A protein surface that mixes charges, polar amides and aromatic rings poses a problem of matching: a binder must cover the rings while replacing the water it strips from the polar groups. The target here, a YokE-like PH domain-containing protein from Bacillales, presented such a surface along its C-terminal helix and the neighboring strands and loops. The binder was an antibody Fv. All structures and all changes in binding were computed, and none was confirmed by experiment.

Target sequence: MRNEQDALSLVRASLKEDEEVRQSLFGTVHLPFMSARRKRKGLLVATNQRLAFYTQQFGTETFEPYDYKEIDAVETRHHYAHGQQVVVQQDGQEQILSAIESANIFDCVNFIQQKI

Starting Fv: VH: EVQLQESGPSLVKPSQTLSLTCSVTGDTDDVFSYSWIRKFPGNKLEYMGYISAKGRTFYHPSLKSRISITRDTSKNQHYLQLSSVTTEDTATYYCANLVLEYWGEGTLVTVSA VL: DIVLTQSPATLSVTPGDSVSLSCRASQSVEIKLHWYQQKSHESPRLLIKYASYSASGIPSRFSGSGSGTDFTLSINSVETEDFGMYFCQQSNSLPFTFGGGTKLEIK

Predicted structure:
Amino acid sequence: MRNEQDALSLVRASLKEDEEVRQSLFGTVHLPFMSARRKRKGLLVATNQRLAFYTQQFGTETFEPYDYKEIDAVETRHHYAHGQQVVVQQDGQEQILSAIESANIFDCVNFIQQKI
Amino acid sequence: EVQLQESGPSLVKPSQTLSLTCSVTGDTDDVFSYSWIRKFPGNKLEYMGYISAKGRTFYHPSLKSRISITRDTSKNQHYLQLSSVTTEDTATYYCANLVLEYWGEGTLVTVSA
Amino acid sequence: DIVLTQSPATLSVTPGDSVSLSCRASQSVEIKLHWYQQKSHESPRLLIKYASYSASGIPSRFSGSGSGTDFTLSINSVETEDFGMYFCQQSNSLPFTFGGGTKLEIK
């Protein structure tokens, strides 16, 4: 997927019929891979029902939804090399979106904070 | 966008419990966490506490023994109770969403014998 | 508790002047510092969130800067409707705290 609009069109297939995207951020999703993390272009989507991280590469899709009740915290973190990151904490783990290309990072964070 | 409105008595006697209601209307589907803030004479703002979407509460340490924040999700209402009030609790009380983006109009509560 | 110290306490300005309001935190709040305006008989209005990001519908003459402990709200060419109180607020640590305010008044 090449940009945020492409990603939003593709993620629709993984959403429920009555699920609406309320906020989205396009950037680099940090995915677990064996004992390390892989970085893939993708979305953080916040819907009326849940949060999800979405990636697609060479016909392989990842869609990792998290009900808002499973989320303990969301915050921004500034990295000297990567700028603002959005960090979602759930069940003792961090889910990270970095290198964010979308303009409304803090609108998205504030939205999620209202749901958890 | 949501609208918030405080309601309750404007005069409370010392040693009584101050009880306020926050009524929330508008696009409430996405806002489930609420804060209470008060403004003292002299323009000093104090964050009093919140209730989260999950029902967790946070209370300012100086108020912890006297404050209770609760909610009724079926009515879209949140409640503040502050017990054992003194004249130092005289303030304008606001409800707001957790991130303090939407505020109620505020209600002046005077504590006086 | 993180103490926010605002200065000056009062700014007297003529419409058209450009001004800067200071907020200093007793310890780092990163960029989790927000600015509010409160006019007489009104509720606080969010102007700037996360140090430098304008809230929806805020005129471009308002801007914010800073990180860590030192923050500035700038008003480029003050207008008559801008007079009132300005507060900073941090959301880095609980309890959230407010500064003591700066009164912007006509003179």

Antibody residues are marked HC (heavy chain) or LC (light chain) and numbered sequentially along each chain, and unmarked residues belong to the target. In the starting model, the heavy-chain loops gathered around Q114, K115 and I116 at the end of the helix, while the light chain met F106, D107 and N110 farther back. Each design was compared with the parent sequence, meaning the best one found up to that point.

## Design 1: HC 30 and 98

When HC D30→S/L98→G was introduced into the parent sequence, predicted binding declined sharply, and no reliable complex emerged. HC D30, in CDR-H1, had formed salt bridges with R22 and K115 and rested against F111. HC L98, in CDR-H3, had hydrogen-bonded to Q114 through its backbone. Serine removed a charge and glycine probably loosened the loop, but their effects could not be separated.

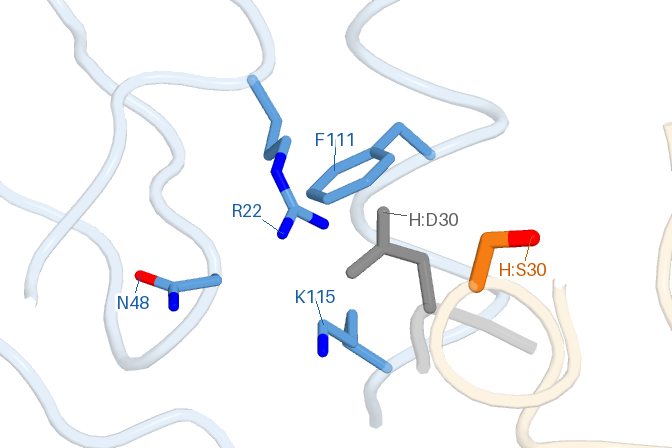
HC D30→S is overlaid on the parent's pose near R22, F111 and K115, with the old side chain gray, the new one orange and target residues blue. Throughout, dashed lines are the polar contacts of just the one model drawn; only those that persist from model to model count as bonds in the text.

## Design 2: HC 31, 32 and 54

The modeled complex suggested that HC V31→I/F32→D/K54→R left binding about the same. HC 31 only grazed Q114 in either form. HC D32 kept the main-chain hydrogen bond to Q114 and traded packing on K115 for a salt bridge, while HC D30 lost its hold on that lysine. In CDR-H2, HC R54 gained a salt bridge to D72 but gave up a hydrogen bond to the I71 backbone. Gains and losses may have canceled, and the parent sequence was retained.

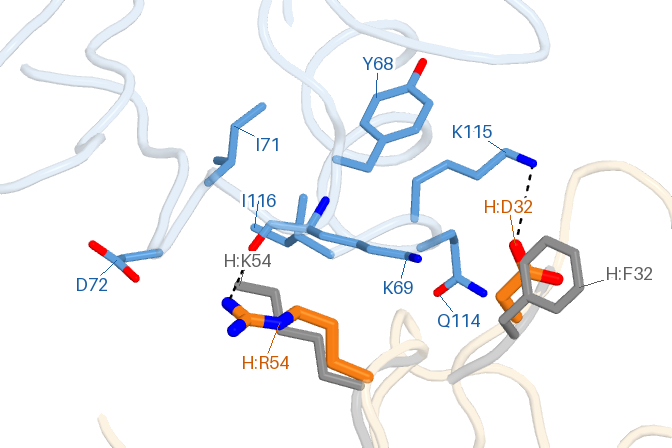
HC K54→R and F32→D are shown with K69, I71, D72, Q114 and K115.

## Design 3: LC 50

Consider LC Y50→N. Predicted affinity was greatly lowered, and the binder could not be placed with confidence. This CDR-L2 tyrosine had packed against F106 and hydrogen-bonded to N110. Asparagine can also form hydrogen bonds, but it is shorter and has no ring, so it probably could not serve both neighbors on the helix.

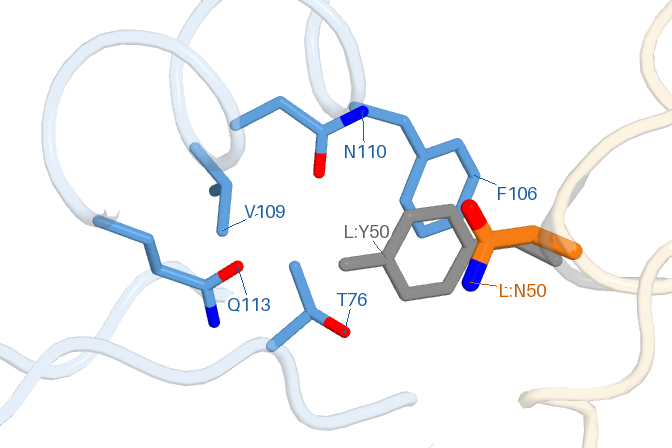
LC Y50→N is shown beside F106, V109 and N110.

## Design 4: HC 30, LC 49 and 53

HC D30→H/LC K49→R/LC Y53→A was a large predicted loss for binding and gave no dependable pose. Histidine removed the negative charge facing R22 and K115, and alanine removed a ring that had lain against F106. Arginine preserved the positive charge with which the framework residue LC K49 had paired with D107. The first two swaps were thus the likelier causes, although neither was isolated.

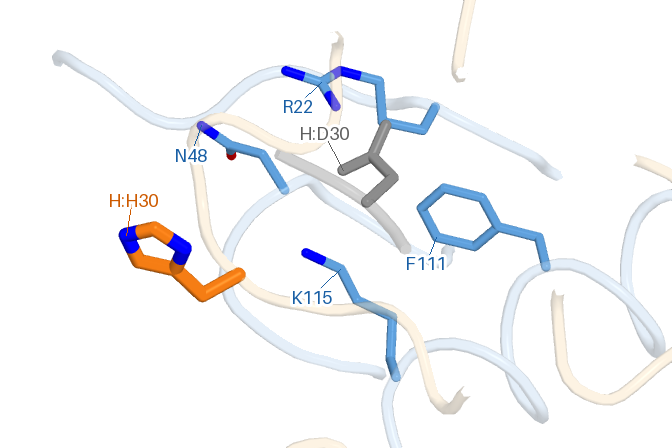
HC D30→H is overlaid on the parent's pose near R22, F111 and K115.

## Design 5: HC 99 and LC 31

Bearing HC V99→Q/LC I31→F, the binder was predicted to bind much less strongly, with no trustworthy placement on the target. HC V99 had fitted against N110 and Q114, its backbone hydrogen-bonding to the latter, and LC I31 in CDR-L1 had leaned on F106. Both swaps put a larger side chain in place of a compact, branched one, so crowding against the helix was a plausible explanation.

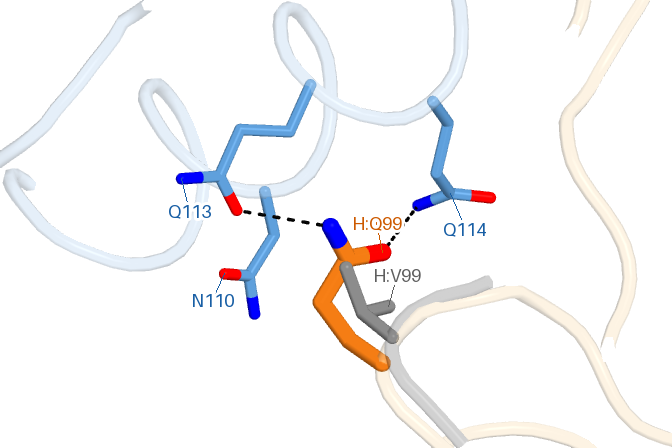
HC V99→Q is shown with N110, Q113 and Q114.

## Design 6: HC 30

When HC D30→P was introduced alone, predicted binding declined and the pose became uncertain. Proline could not reproduce the aspartate's salt bridges to R22 and K115, and it also restricts the backbone. This design showed that the position mattered in its own right, though not whether charge or loop shape counted for more.

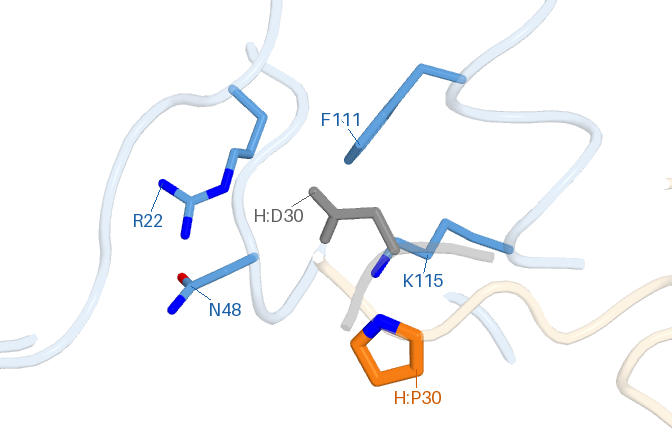
HC D30→P is shown with R22, F111 and K115.

## Design 7: HC 30 and 31

Modeling suggested that HC D30→T/V31→W loosened binding greatly, leaving no convincing complex. Threonine, like serine, offered only a neutral hydroxyl to R22 and K115. Tryptophan added considerable bulk where valine had just brushed Q114. The missing charge might have been enough to account for the result, with the large ring a possible further burden.

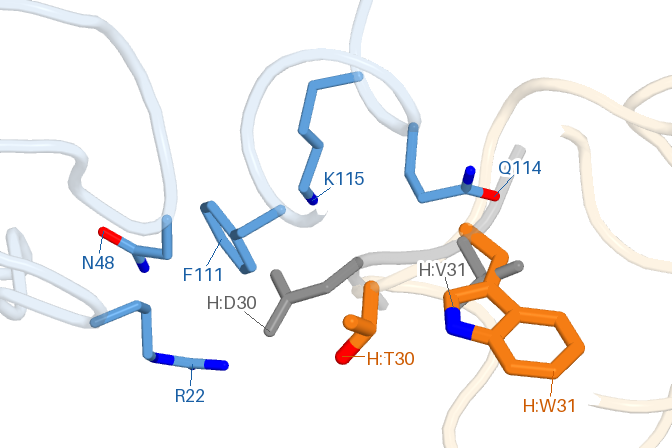
HC D30→T/V31→W is shown with R22, F111, Q114 and K115.

## Design 8: HC 98, LC 30 and 31

Consider HC L98→M/LC E30→D/LC I31→V. Predicted affinity was raised, and this design became the parent sequence. HC M98 lost the backbone hydrogen bond to Q114 and lay just within reach of Q113. LC 30 exchanged a glancing contact with T76 for one with H78, and LC V31 still packed on F106. Nearby, HC D30 stopped packing against K115 but kept its salt bridges. These contacts did not explain the gain, and no one swap could be credited.

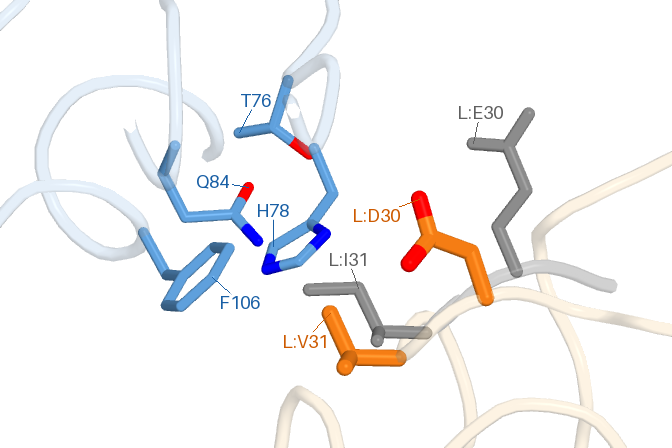
LC I31→V/E30→D is shown with T76, H78 and F106.

## Design 9: HC 30

HC D30→W was a severe loss for computed binding, and no well-defined pose remained. In the new parent sequence, the aspartate packed against R22 and F111 while pairing with the charges of R22 and K115. An indole ring can in principle stack on arginine or phenylalanine, but here it apparently could not stand in for a small anion.

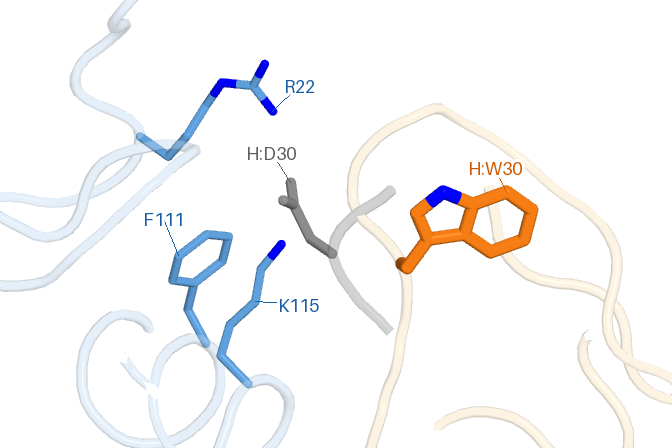
HC D30→W is shown with R22, F111 and K115.

## Design 10: HC 29 and 30

Bearing HC D29→G/D30→E, the binder was predicted to bind less strongly. HC G29 lost the backbone hydrogen bond to K115. HC E30 kept the salt bridge to R22, but left K115 and F111 and lay against N48. HC F32 lost its main-chain bond to Q114, and new packing by HC F32 on Q114 and HC K54 on I116 did not compensate. Keeping the charge at HC 30 was therefore not enough here, perhaps because the longer acid or the flexible glycine shifted the loop.

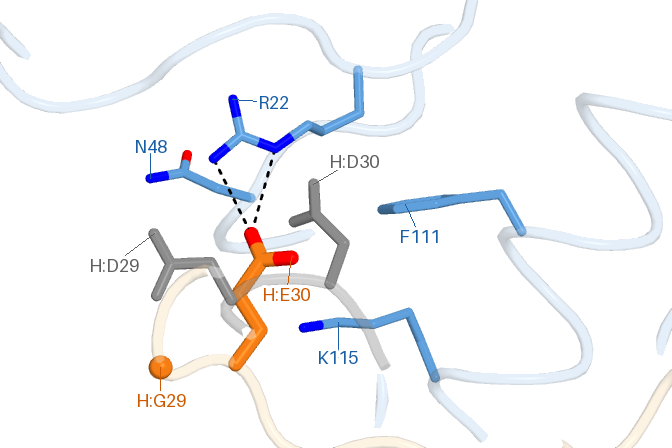
HC D30→E/D29→G is shown with R22, N48, F111 and K115, the parent being overlaid on the new pose.

## Design 11: HC 29 and 58

When HC D29→E/F58→Y was introduced, predicted binding improved, and both swaps were carried forward. HC E29 kept the backbone hydrogen bond to K115 and, with its extra methylene group, reached R22 to form a salt bridge. HC D30 also resumed packing against K115. HC 58 made no lasting contact with the target in either form, so the glutamate was the likelier contributor, though it was not tested alone.

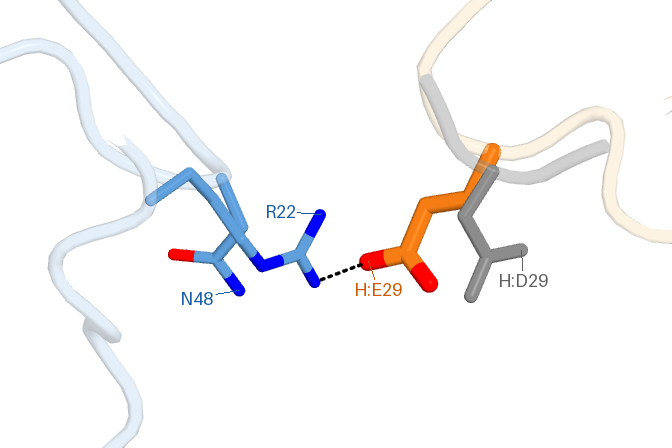
HC D29→E is shown with R22 and N48.

## Design 12: HC 32

The modeled complex suggested that HC F32→E tightened binding, and it entered the parent sequence. Glutamate kept both the main-chain bond to Q114 and the packing on K115, and it added a salt bridge to that lysine. HC S33 gained hydrogen bonds to the Q114 backbone. The acids also changed partners: HC D30 released K115 and packed on R22, while HC E29 lost its salt bridge to R22.

The aspartate of design 2 had also paired with K115, but without packing against it. Glutamate's extra length may have allowed both, although the other swaps in that earlier design clouded the comparison.

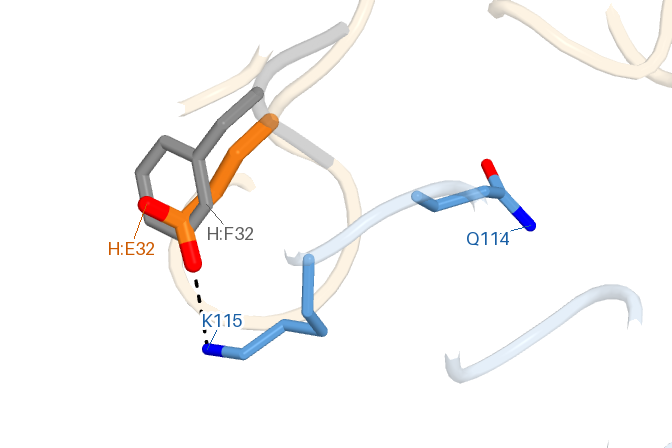
HC F32→E is shown with Q114 and K115.

## Design 13: HC 33 and 54

Consider HC S33→D/K54→M. Predicted affinity fell steeply, and the model settled on no credible pose. HC S33 had hydrogen-bonded to the backbone of Q113 and Q114. Exposed carbonyls at a helix end need hydrogen-bond donors, and an aspartate side chain supplies none. HC K54 had packed on K69, bonded to the I71 backbone and paired with D72, and methionine could have preserved only the packing. Either swap might have caused the loss.

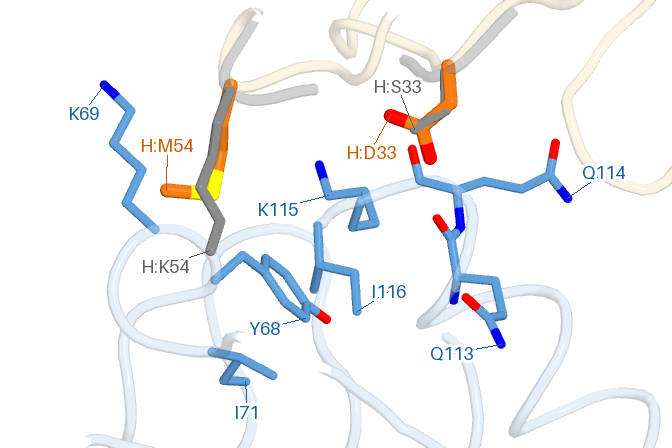
HC S33→D/K54→M is overlaid on the parent's pose near K69, I71, Q113 and Q114.

## Design 14: HC 32 and 56

HC E32→F/R56→K was a predicted loss for binding. The restored phenylalanine kept the packing and main-chain bond but gave up the salt bridge to K115, and HC S33 lost some of its bonds to the helix end. HC E29 paired with R22 again, and HC D30 with K115, without making up the difference. HC 56 lost only a marginal contact with D72, so the result agreed with design 12 in favoring glutamate at HC 32.

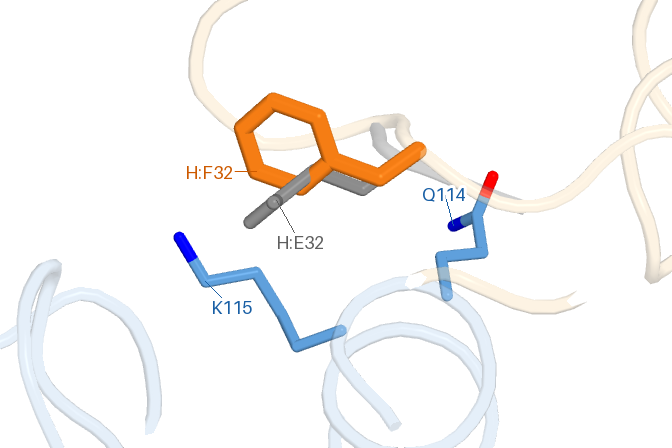
HC E32→F is shown with Q114 and K115.

## Design 15: HC 31, LC 50 and 53

Bearing HC V31→A/LC Y50→W/LC Y53→D, the binder was expected to bind far less strongly, and its position was unresolved. HC V31 had made only slight contact with Q114, whereas both tyrosines had covered F106. Tryptophan retained a ring but lacked the hydroxyl available to N110, and aspartate replaced the other ring with a negative charge in the neighborhood of D107. The light-chain swaps were the more probable causes, though their shares were unknown.

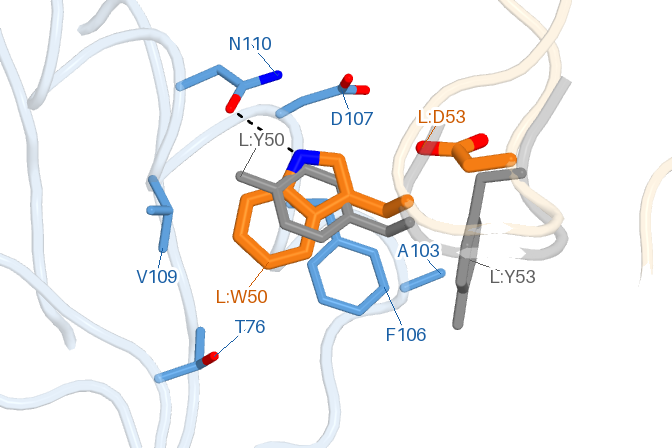
LC Y50→W/Y53→D is shown with F106, D107 and N110.

## Design 16: HC 30 and 56, LC 49

When HC D30→R/HC R56→V/LC K49→R was introduced, predicted binding declined sharply. HC R30 still packed on F111 but put a positive charge beside R22, and HC S33 lost its hold on Q114. HC V56 gave up only the faint contact with D72, and LC R49 maintained the salt bridge to D107. Repulsion at HC 30 was the most natural reading.

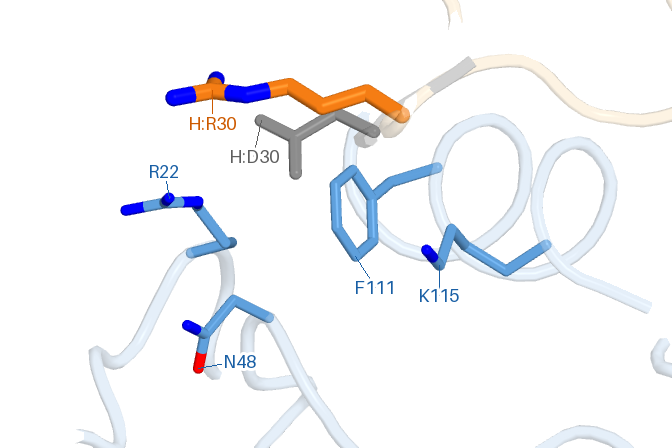
HC D30→R is shown with R22, F111 and K115.

## What the target wanted

Design 12 was the best overall, with a confidently modeled interface and much stronger predicted binding than the starting Fv. It carried HC D29→E/F32→E/F58→Y/L98→M and LC E30→D/I31→V.

Final Fv: VH: EVQLQESGPSLVKPSQTLSLTCSVTGDTEDVESYSWIRKFPGNKLEYMGYISAKGRTYYHPSLKSRISITRDTSKNQHYLQLSSVTTEDTATYYCANMVLEYWGEGTLVTVSA VL: DIVLTQSPATLSVTPGDSVSLSCRASQSVDVKLHWYQQKSHESPRLLIKYASYSASGIPSRFSGSGSGTDFTLSINSVETEDFGMYFCQQSNSLPFTFGGGTKLEIK

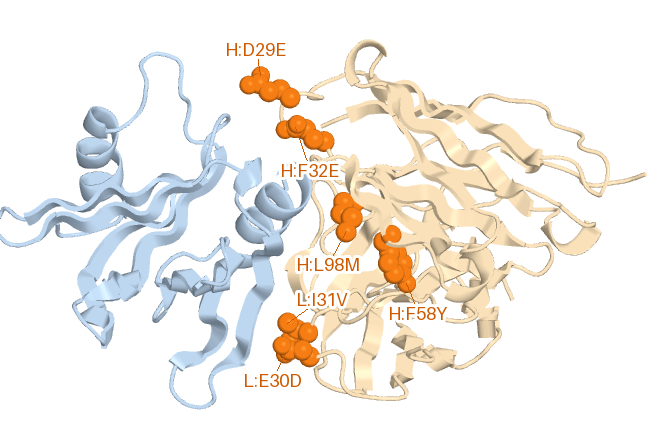
The final complex is shown with the target pale blue, the binder pale orange and the side chains that differ from the start as orange spheres.

The predictions favored an acidic CDR-H1 facing R22 and K115. HC 30 called for aspartate, since every design that replaced it fared worse, and HC 32 for a glutamate that could both lie along K115 and pair with it. Glutamate at HC 29, which finally bonded to N48 and K115, had less direct support. The models also favored keeping the donors HC S33 and HC K54 against the target's backbone, with HC A53 meeting I116 and HC N97 and HC V99 enclosing Q114.

On the light chain, they favored tyrosines at LC 50 and LC 53 and a compact aliphatic residue at LC 31 around F106, together with a positive charge at LC 49 for D107. The clearest things to avoid were a neutral or positive residue at HC 30 and loss of the tyrosine at LC 50. Evidence from combined swaps also argued against added bulk at HC 99 or LC 31, removal of the ring at LC 53, and loss of the donors at HC 33 and HC 54.